Scientist: The target is a Rap-GAP domain-containing protein from Oomycota.

Target sequence: MEVNARVSHLALQKRNADEQLAQMTKPGVKSADHLIEVSNGSLKDSRNKCTLKLLEHGAKLERSLRHLDKSPTRETMKIGVIYVGKKQHTQQDILHNEKGSHAYELFLSQLGWEVDMQTHRGFVGGLDTNPKSLSNGKTTLYYASSHSEVMFHVVTMMPTKPSDLQQIDKKRHVGNDYVHIVWSDNATQAYDPSTITSHFNDVQIVIYPLRKAQRGLFLIKIHTKDKVPPFGPLQSGMVIHQADLARLVRQTAMNANRVCRSQTMLYVRPYPTRKKLVDEIVERYAVEYKESQLLTMLFGNSTSTFPSVSAPVSAE

Starting binder: MVVEVEVELKGDSEEEVFKEMKEKHKLLSELALKLASESDDDDDNVRFLIRFYYGDKRITTYIDVS

The two are predicted to dock like this:
């Protein structure tokens, strides 16, 4: 019978795409049969020792494992998305936008997918999920891969309060984003990186639709603060076809986000955090591996009946 | 390096379930040794956190290659 097994993608991140799990299970690996049958469940090799341990079952272990399961497994990012209309150049005008051009809206639909903030179970990017307030809107734009989650702070998808000239609810979010994706339909004035007044906006990836005979092409301009390390794949001055625009801009914005965060001591990547939690669990609960204990834990008493209570096996 | 593994055990008897668990430990130990041998001397130890599920029963084990 084939057993379903999942290996943590965090521990295999640098091997998952390029190394393939099947390659790691190929013949030619030293047999653990020979090594596992060393006394006390320990496995030994002349260069390396392979030790098998049991974690002491109990409420404390279960609580620690639930805490581990709540820790992020994917890199999380928040990225601002700003539309600049044909005659706009001020923060106030831009923050009041509720929609952009048809080409901009198509770009959004290719950049990510719309999620309901009340039901969304992934990274929320600091957006309000309270069903009574929803101060940042009912829906927003989200992207995820096996390794990353991106919550987009899309100004045109956030509620505009007519009575608030500063649009504080919108600015609270885009003003704290390291990276802005800027779609500019302003043909007469280049986007000024200082337009959104904040200390956090280190990178602006600006998209200018080309017109007339070059329709369907887009000029990319990238602005960075001096200390931002280089990133790609897009570079300032490139002209991109509509078919590739959203994919390349998304990848570039994610990479920009990574380099900006690498310069702050407040960011801790998910893998080091999970590794630390796993190491603490093992240190605290490890006991000697004994087959008799395993039999007791699985089949344990004269009652062979297992509880019917649902378990979080769906984490598979 | 830390690897997290979840294994759902299925079987009609205690003997089948325990045999499967031992086979998974054997396989994972071989994999851990291979990973350790392919890492250079300056990397972290290879560690596997393994969670077995049999219905609602849970067993958590740990493989360490040093």

Colleague: All structures and outcomes here are computed predictions, untested by experiment.

Scientist: What happens with leucine in place of the binder's Val7 and aspartate in place of its Ile63?

Colleague: The variant ranks far worse, with no reliable pose. Val7 only grazed the target, while Ile63 lay beside the target's Cys50, Thr51 and Leu52. A charge may suit that largely nonpolar spot poorly, but either swap could be responsible.

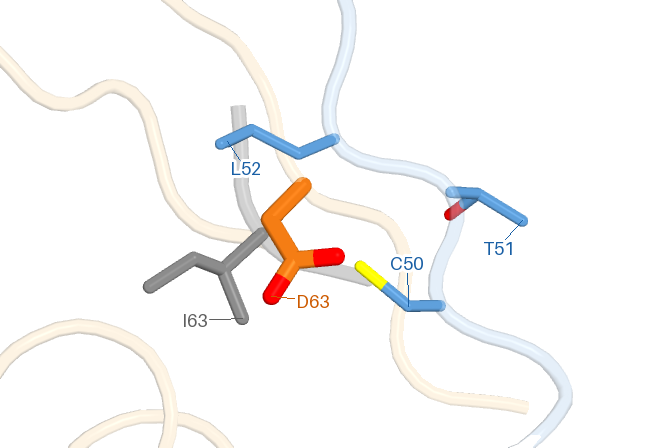
Aspartate in place of Ile63 near Cys50, Thr51 and Leu52, with the old side chain gray, the new one orange and target residues blue. Throughout, dashed lines are the polar contacts of just the one model drawn; only those that persist from model to model count as bonds in the text.

Scientist: And serine in place of Met1, with tryptophan in place of Glu8?

Colleague: It ranks about the same. The pose shifts and Ser1 meets the target's Leu12, while Trp8 finds no lasting partner. Neither original residue made much contact, so there was probably little to lose.

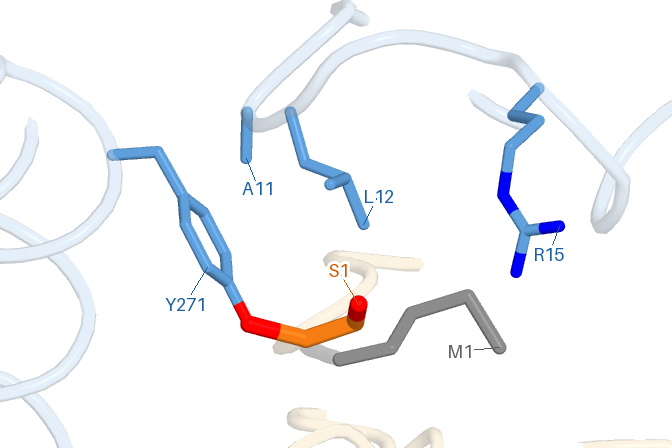
Serine in place of Met1, with the target's Ala11, Leu12, Arg15 and Tyr271.

Scientist: What about tyrosine in place of both Glu4 and Lys26, plus glutamine in place of Lys34?

Colleague: That ranks far worse, and no pose is dependable. Glu4 formed a salt bridge with the target's Arg274 and rested against its Val278, whereas neither lysine had a steady contact. Losing the charge pair is a plausible cause, though it isn't isolated.

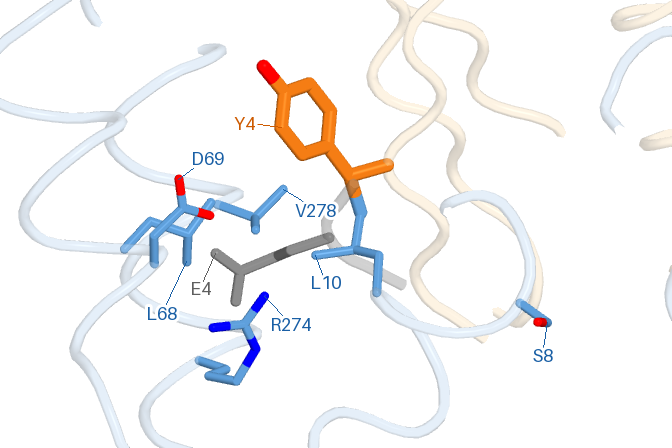
Tyrosine in place of Glu4, with the target's Asp69, Arg274 and Val278.

Scientist: Valine in place of Ile59 and isoleucine in place of Thr60?

Colleague: The ranking holds about level. In a shifted pose, Val59 still touches the target's Leu294, Met297 and Leu298. Ile60 keeps the backbone hydrogen bond to the target's Leu55 and adds nonpolar contact with its Leu65, without an evident net benefit.

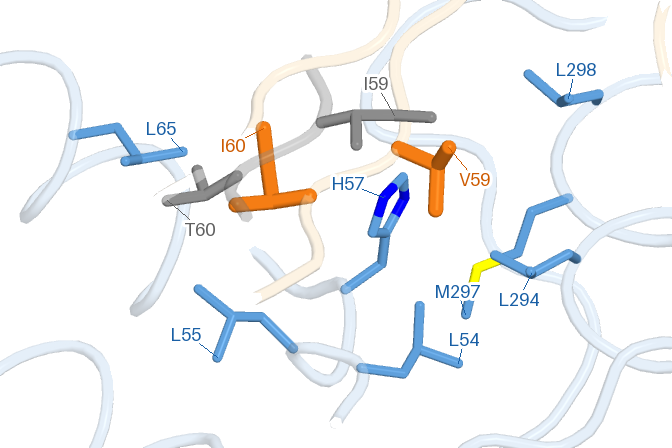
Valine in place of Ile59 and isoleucine in place of Thr60, near the target's Leu55, Leu65, Leu294, Met297 and Leu298.

Scientist: How about glutamate in place of Lys24 and histidine in place of Arg58?

Colleague: There is no real change in rank. Position 24 has no steady target contact with either charge. Arg58 only brushed the target, while His58 lies against the target's His57 and hydrogen-bonds to its Glu62. The pose moves too, and the added contacts bring no advantage.

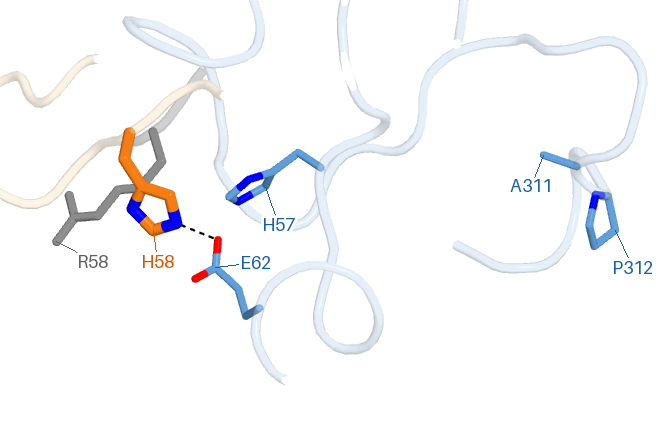
Histidine in place of Arg58, with the target's His57 and Glu62.

Scientist: Leucine in place of Val17, together with proline in place of Lys57?

Colleague: This one ranks far worse and has no trustworthy pose. Val17 sat against the target's Phe299, and Lys57 against its Leu298. Proline lacks a backbone NH and could distort the binder's third strand, though the larger leucine might also crowd its site.

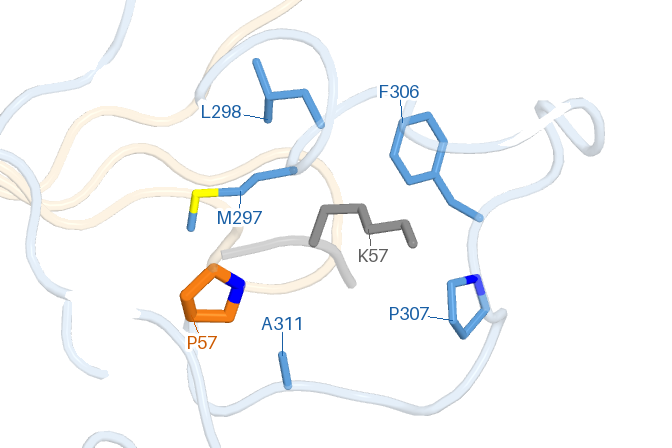
Proline in place of Lys57, laid onto the earlier pose near the target's Met297 and Leu298.

Scientist: Suppose we have lysine in place of Glu14, alanine in place of Ser37, methionine in place of Leu49 and asparagine in place of Arg58?

Colleague: The variant ranks worse. Lys14 still touches the target's Phe299, and Met49 keeps its Val278 while reaching its Leu55. Ala37 and Asn58 make little or no contact. The pose shifts and the binder's Tyr62 leaves the target's Lys53, but the contacts single out no culprit.

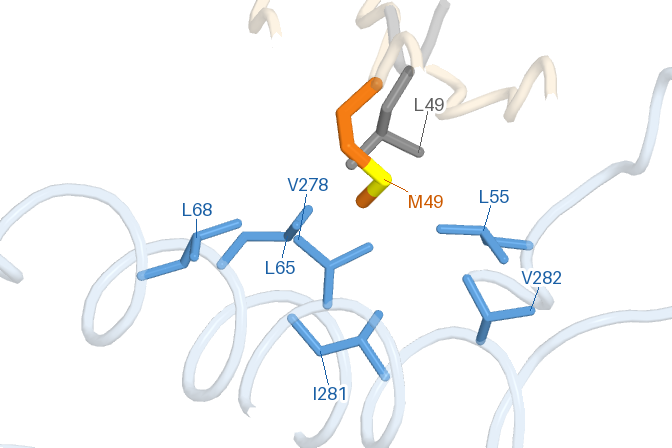
Methionine in place of Leu49, with the target's Leu55, Val278 and Val282.

Scientist: What if tyrosine goes in place of Glu20, Leu35 and Thr61?

Colleague: It comes out roughly even. Tyr61 settles against the target's Leu52 and Leu54, natural partners for an aromatic ring. However, Tyr35 loses the contact with the target's Met24, and Tyr20 has no steady partner. Gains and losses may cancel in the shifted pose.

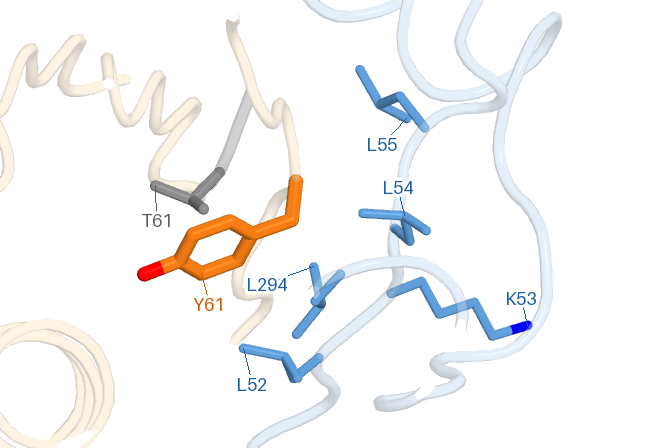
Tyrosine in place of Thr61, with the target's Leu52 and Leu54.

Scientist: Take threonine in place of Val7, arginine in place of Lys34, glutamine in place of Leu49 and alanine in place of Val65.

Colleague: Together they rank worse. Leu49 rested on the target's Val278, and Val65 on its Asn48 and Cys50, but the polar Gln49 and small Ala65 only skim the surface. Thr7 and Arg34 add no firm contact. Looser packing is a reasonable suspect.

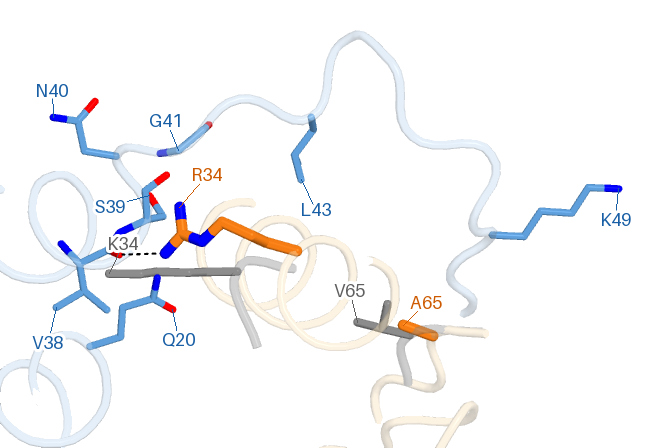
Arginine in place of Lys34 and alanine in place of Val65, with the target's Val38, Ser39, Leu43 and Lys49.

Scientist: And methionine in place of Glu6, again with arginine in place of Lys34?

Colleague: The rank is essentially unchanged. Met6 gains a backbone hydrogen bond with the target's Arg6, and Arg34 touches its Met24, while the binder's Asp44 loses its salt bridge to the target's Lys275. Arg34 seems tolerated, which points to other swaps in the previous variant.

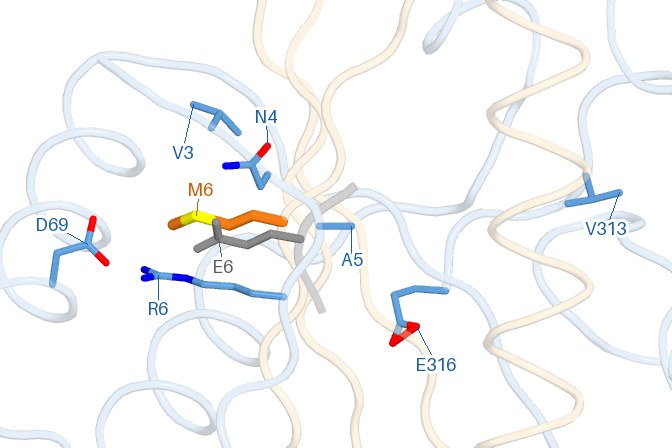
Methionine in place of Glu6, with the target's Asn4, Ala5 and Arg6.

Scientist: Leucine in place of Glu20, arginine in place of Lys24 and isoleucine in place of Leu35?

Colleague: It ranks much as the current lead does, which is still the starting design. The pose shifts, Leu20 and Arg24 both reach the target's Val3, and Ile35 loses the contact with its Met24. Touching the target's N-terminal stretch appears to count for little.

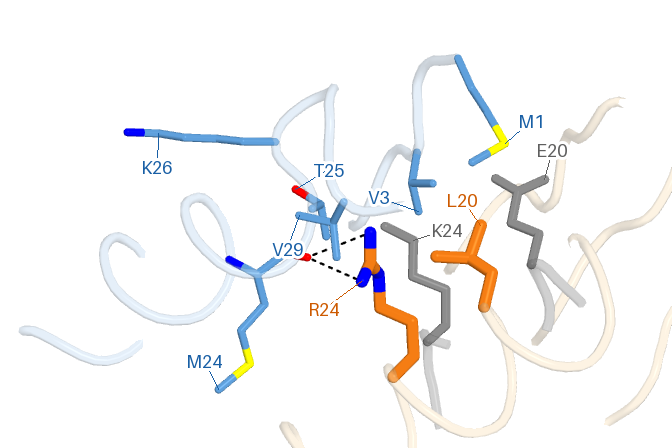
Arginine in place of Lys24 and leucine in place of Glu20, with the target's Met1 and Val3.

Scientist: What comes of tyrosine in place of Arg58 and aspartate in place of Thr61?

Colleague: The pair ranks far worse, leaving no credible pose. Both original residues touched the target only lightly. Thr61 lay near the target's Leu52 and Leu54, where a carboxylate could be costly to bury, but this variant cannot separate the swaps.

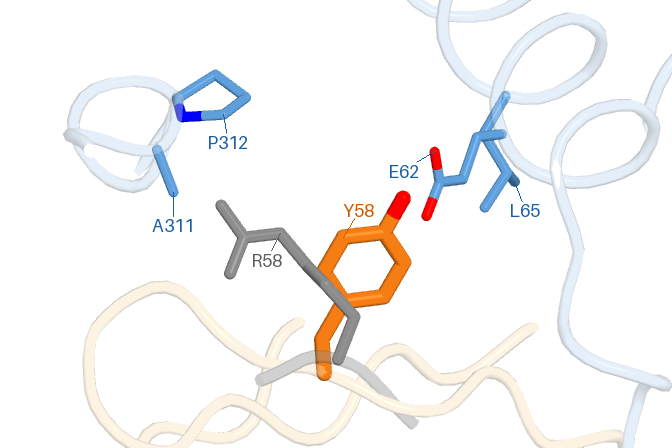
Tyrosine in place of Arg58, laid onto the earlier pose near the target's Glu62 and Leu65.

Scientist: Arginine in place of Lys22, with alanine in place of Ile59?

Colleague: This ranks better and becomes the current lead. Arg22 preserves the salt bridge to the target's Glu291. Ala59 keeps touching the target's Met297 and Leu298 but lets go of its Leu294, and the binder's Arg58 now pairs with the target's Glu62. A smaller side chain may let the strand sit closer, although Arg22 could equally deserve the credit.

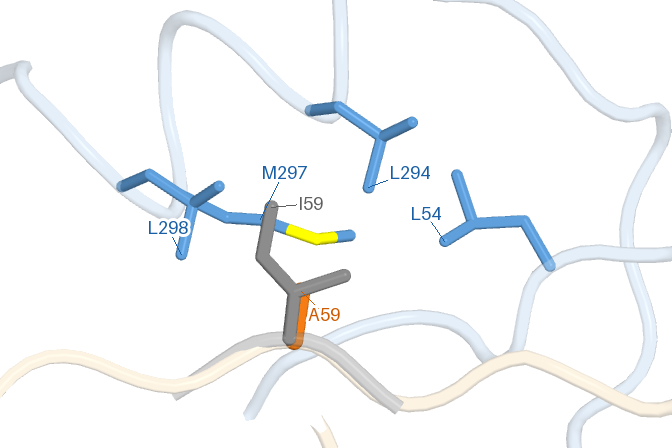
Alanine in place of Ile59, with the target's Leu294, Met297 and Leu298.

Scientist: On that background, how about leucine in place of Phe18, valine in place of Met21 and tyrosine in place of Arg58?

Colleague: It ranks better, so all three carry forward. Leu18 keeps the target's Glu291 and Leu295, and Val21 its Leu294, though each touches less than before. Tyr58 trades the salt bridge for contact with the target's His57, Ser304 and Phe306. The pose shifts, perhaps because smaller helix residues allow a different fit. Tyr58 is tolerated here, making Asp61 the likelier problem earlier, though the backgrounds differ.

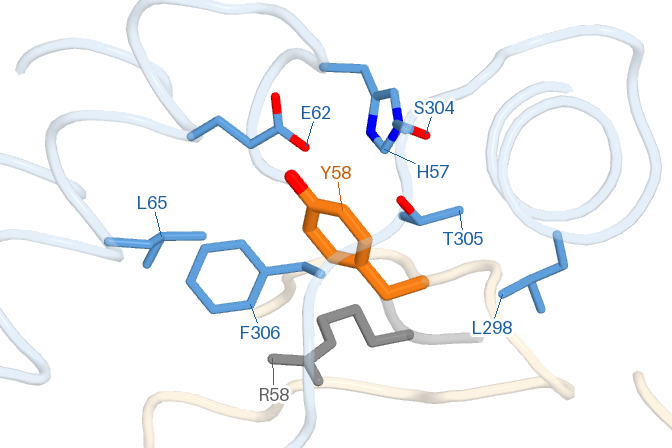
Tyrosine in place of Arg58, with the target's His57, Glu62, Ser304 and Phe306.

Scientist: And asparagine in place of Val2, valine in place of Ile50, isoleucine in place of Thr60 and valine in place of Tyr62?

Colleague: The variant ranks better and takes over as the current lead. Asn2 gives up packing against the target's Lys275 and Val278 but hydrogen-bonds to its Asp279. Val50 has no steady contact. Ile60 again reaches the target's Leu65, and Val62 retains its Leu55 and Val282. Both keep their backbone bonds, and such branched residues generally suit strands. Ile60 appeared earlier without a gain, so its share is uncertain.

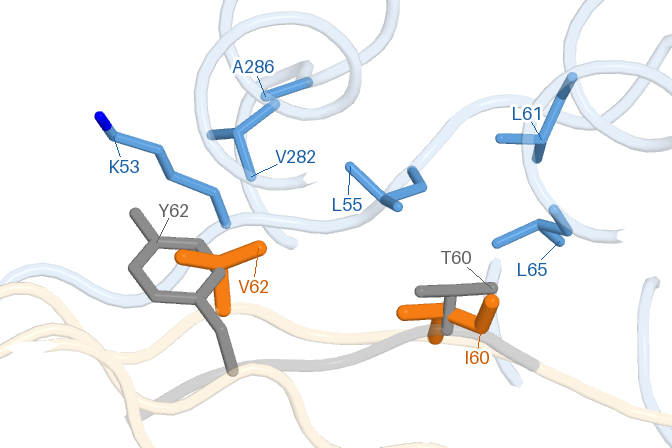
Valine in place of Tyr62 and isoleucine in place of Thr60, with the target's Lys53, Leu55, Leu65 and Val282.

Scientist: Methionine in place of Leu31 and glutamate in place of Lys57?

Colleague: It ranks about the same, and neither swap is kept. Met31 has no lasting contact. Glu57 still leans on the target's Leu298 but loses lysine's hydrogen bond to the backbone of its Gly300, suggesting that this bond and the positive charge are dispensable.

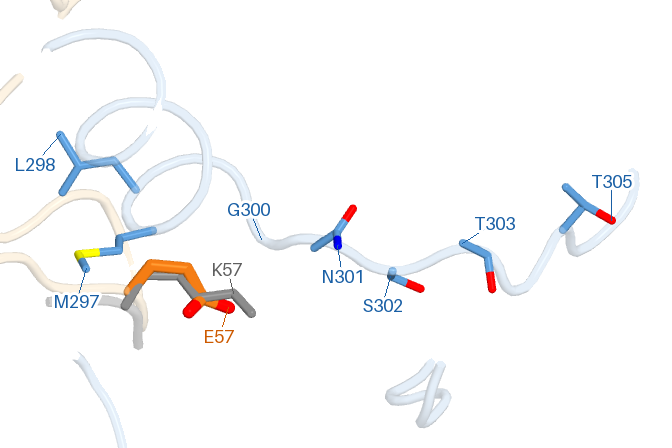
Glutamate in place of Lys57, with the target's Leu298 and Gly300.

Scientist: Which design comes out best overall?

Colleague: The one carrying Asn2, Leu18, Val21, Arg22, Val50, Tyr58, Ala59, Ile60 and Val62. It ranks far better than the start, and its predicted interface is confident.

Final binder: MNVEVEVELKGDSEEEVLKEVREKHKLLSELALKLASESDDDDDNVRFLVRFYYGDKYAITVIDVS

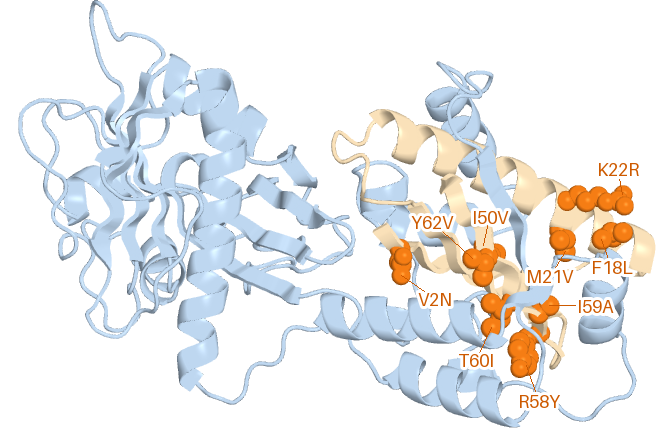
The final complex, with the target pale blue, the binder pale orange and side chains that differ from the start as orange spheres.

Scientist: So what does this target want from a binder?

Colleague: The predictions favor an edge strand in which binder positions 60, 62, 64 and 66 pair through their backbones with the target's Leu55, Lys53, Thr51 and Lys49. Branched nonpolar side chains suit 60 and 62, alanine fits at 59, and tyrosine at 58 meets the target's His57 and Phe306.

They also favor modest nonpolar residues at binder positions 17, 18 and 21, against the target's Leu294, Leu295 and Phe299. Around these sit polar partners: the binder's Asn2 and Arg47 for the target's Asp279, Glu4 for its Arg274, Arg22 for its Glu291 and Arg51 for its Asp69.

They argue against aspartate at binder positions 61 or 63, proline at 57, losing Glu4, replacing Leu49 and shrinking Val65. Every variant combined swaps, so these preferences are inferences about predicted binding.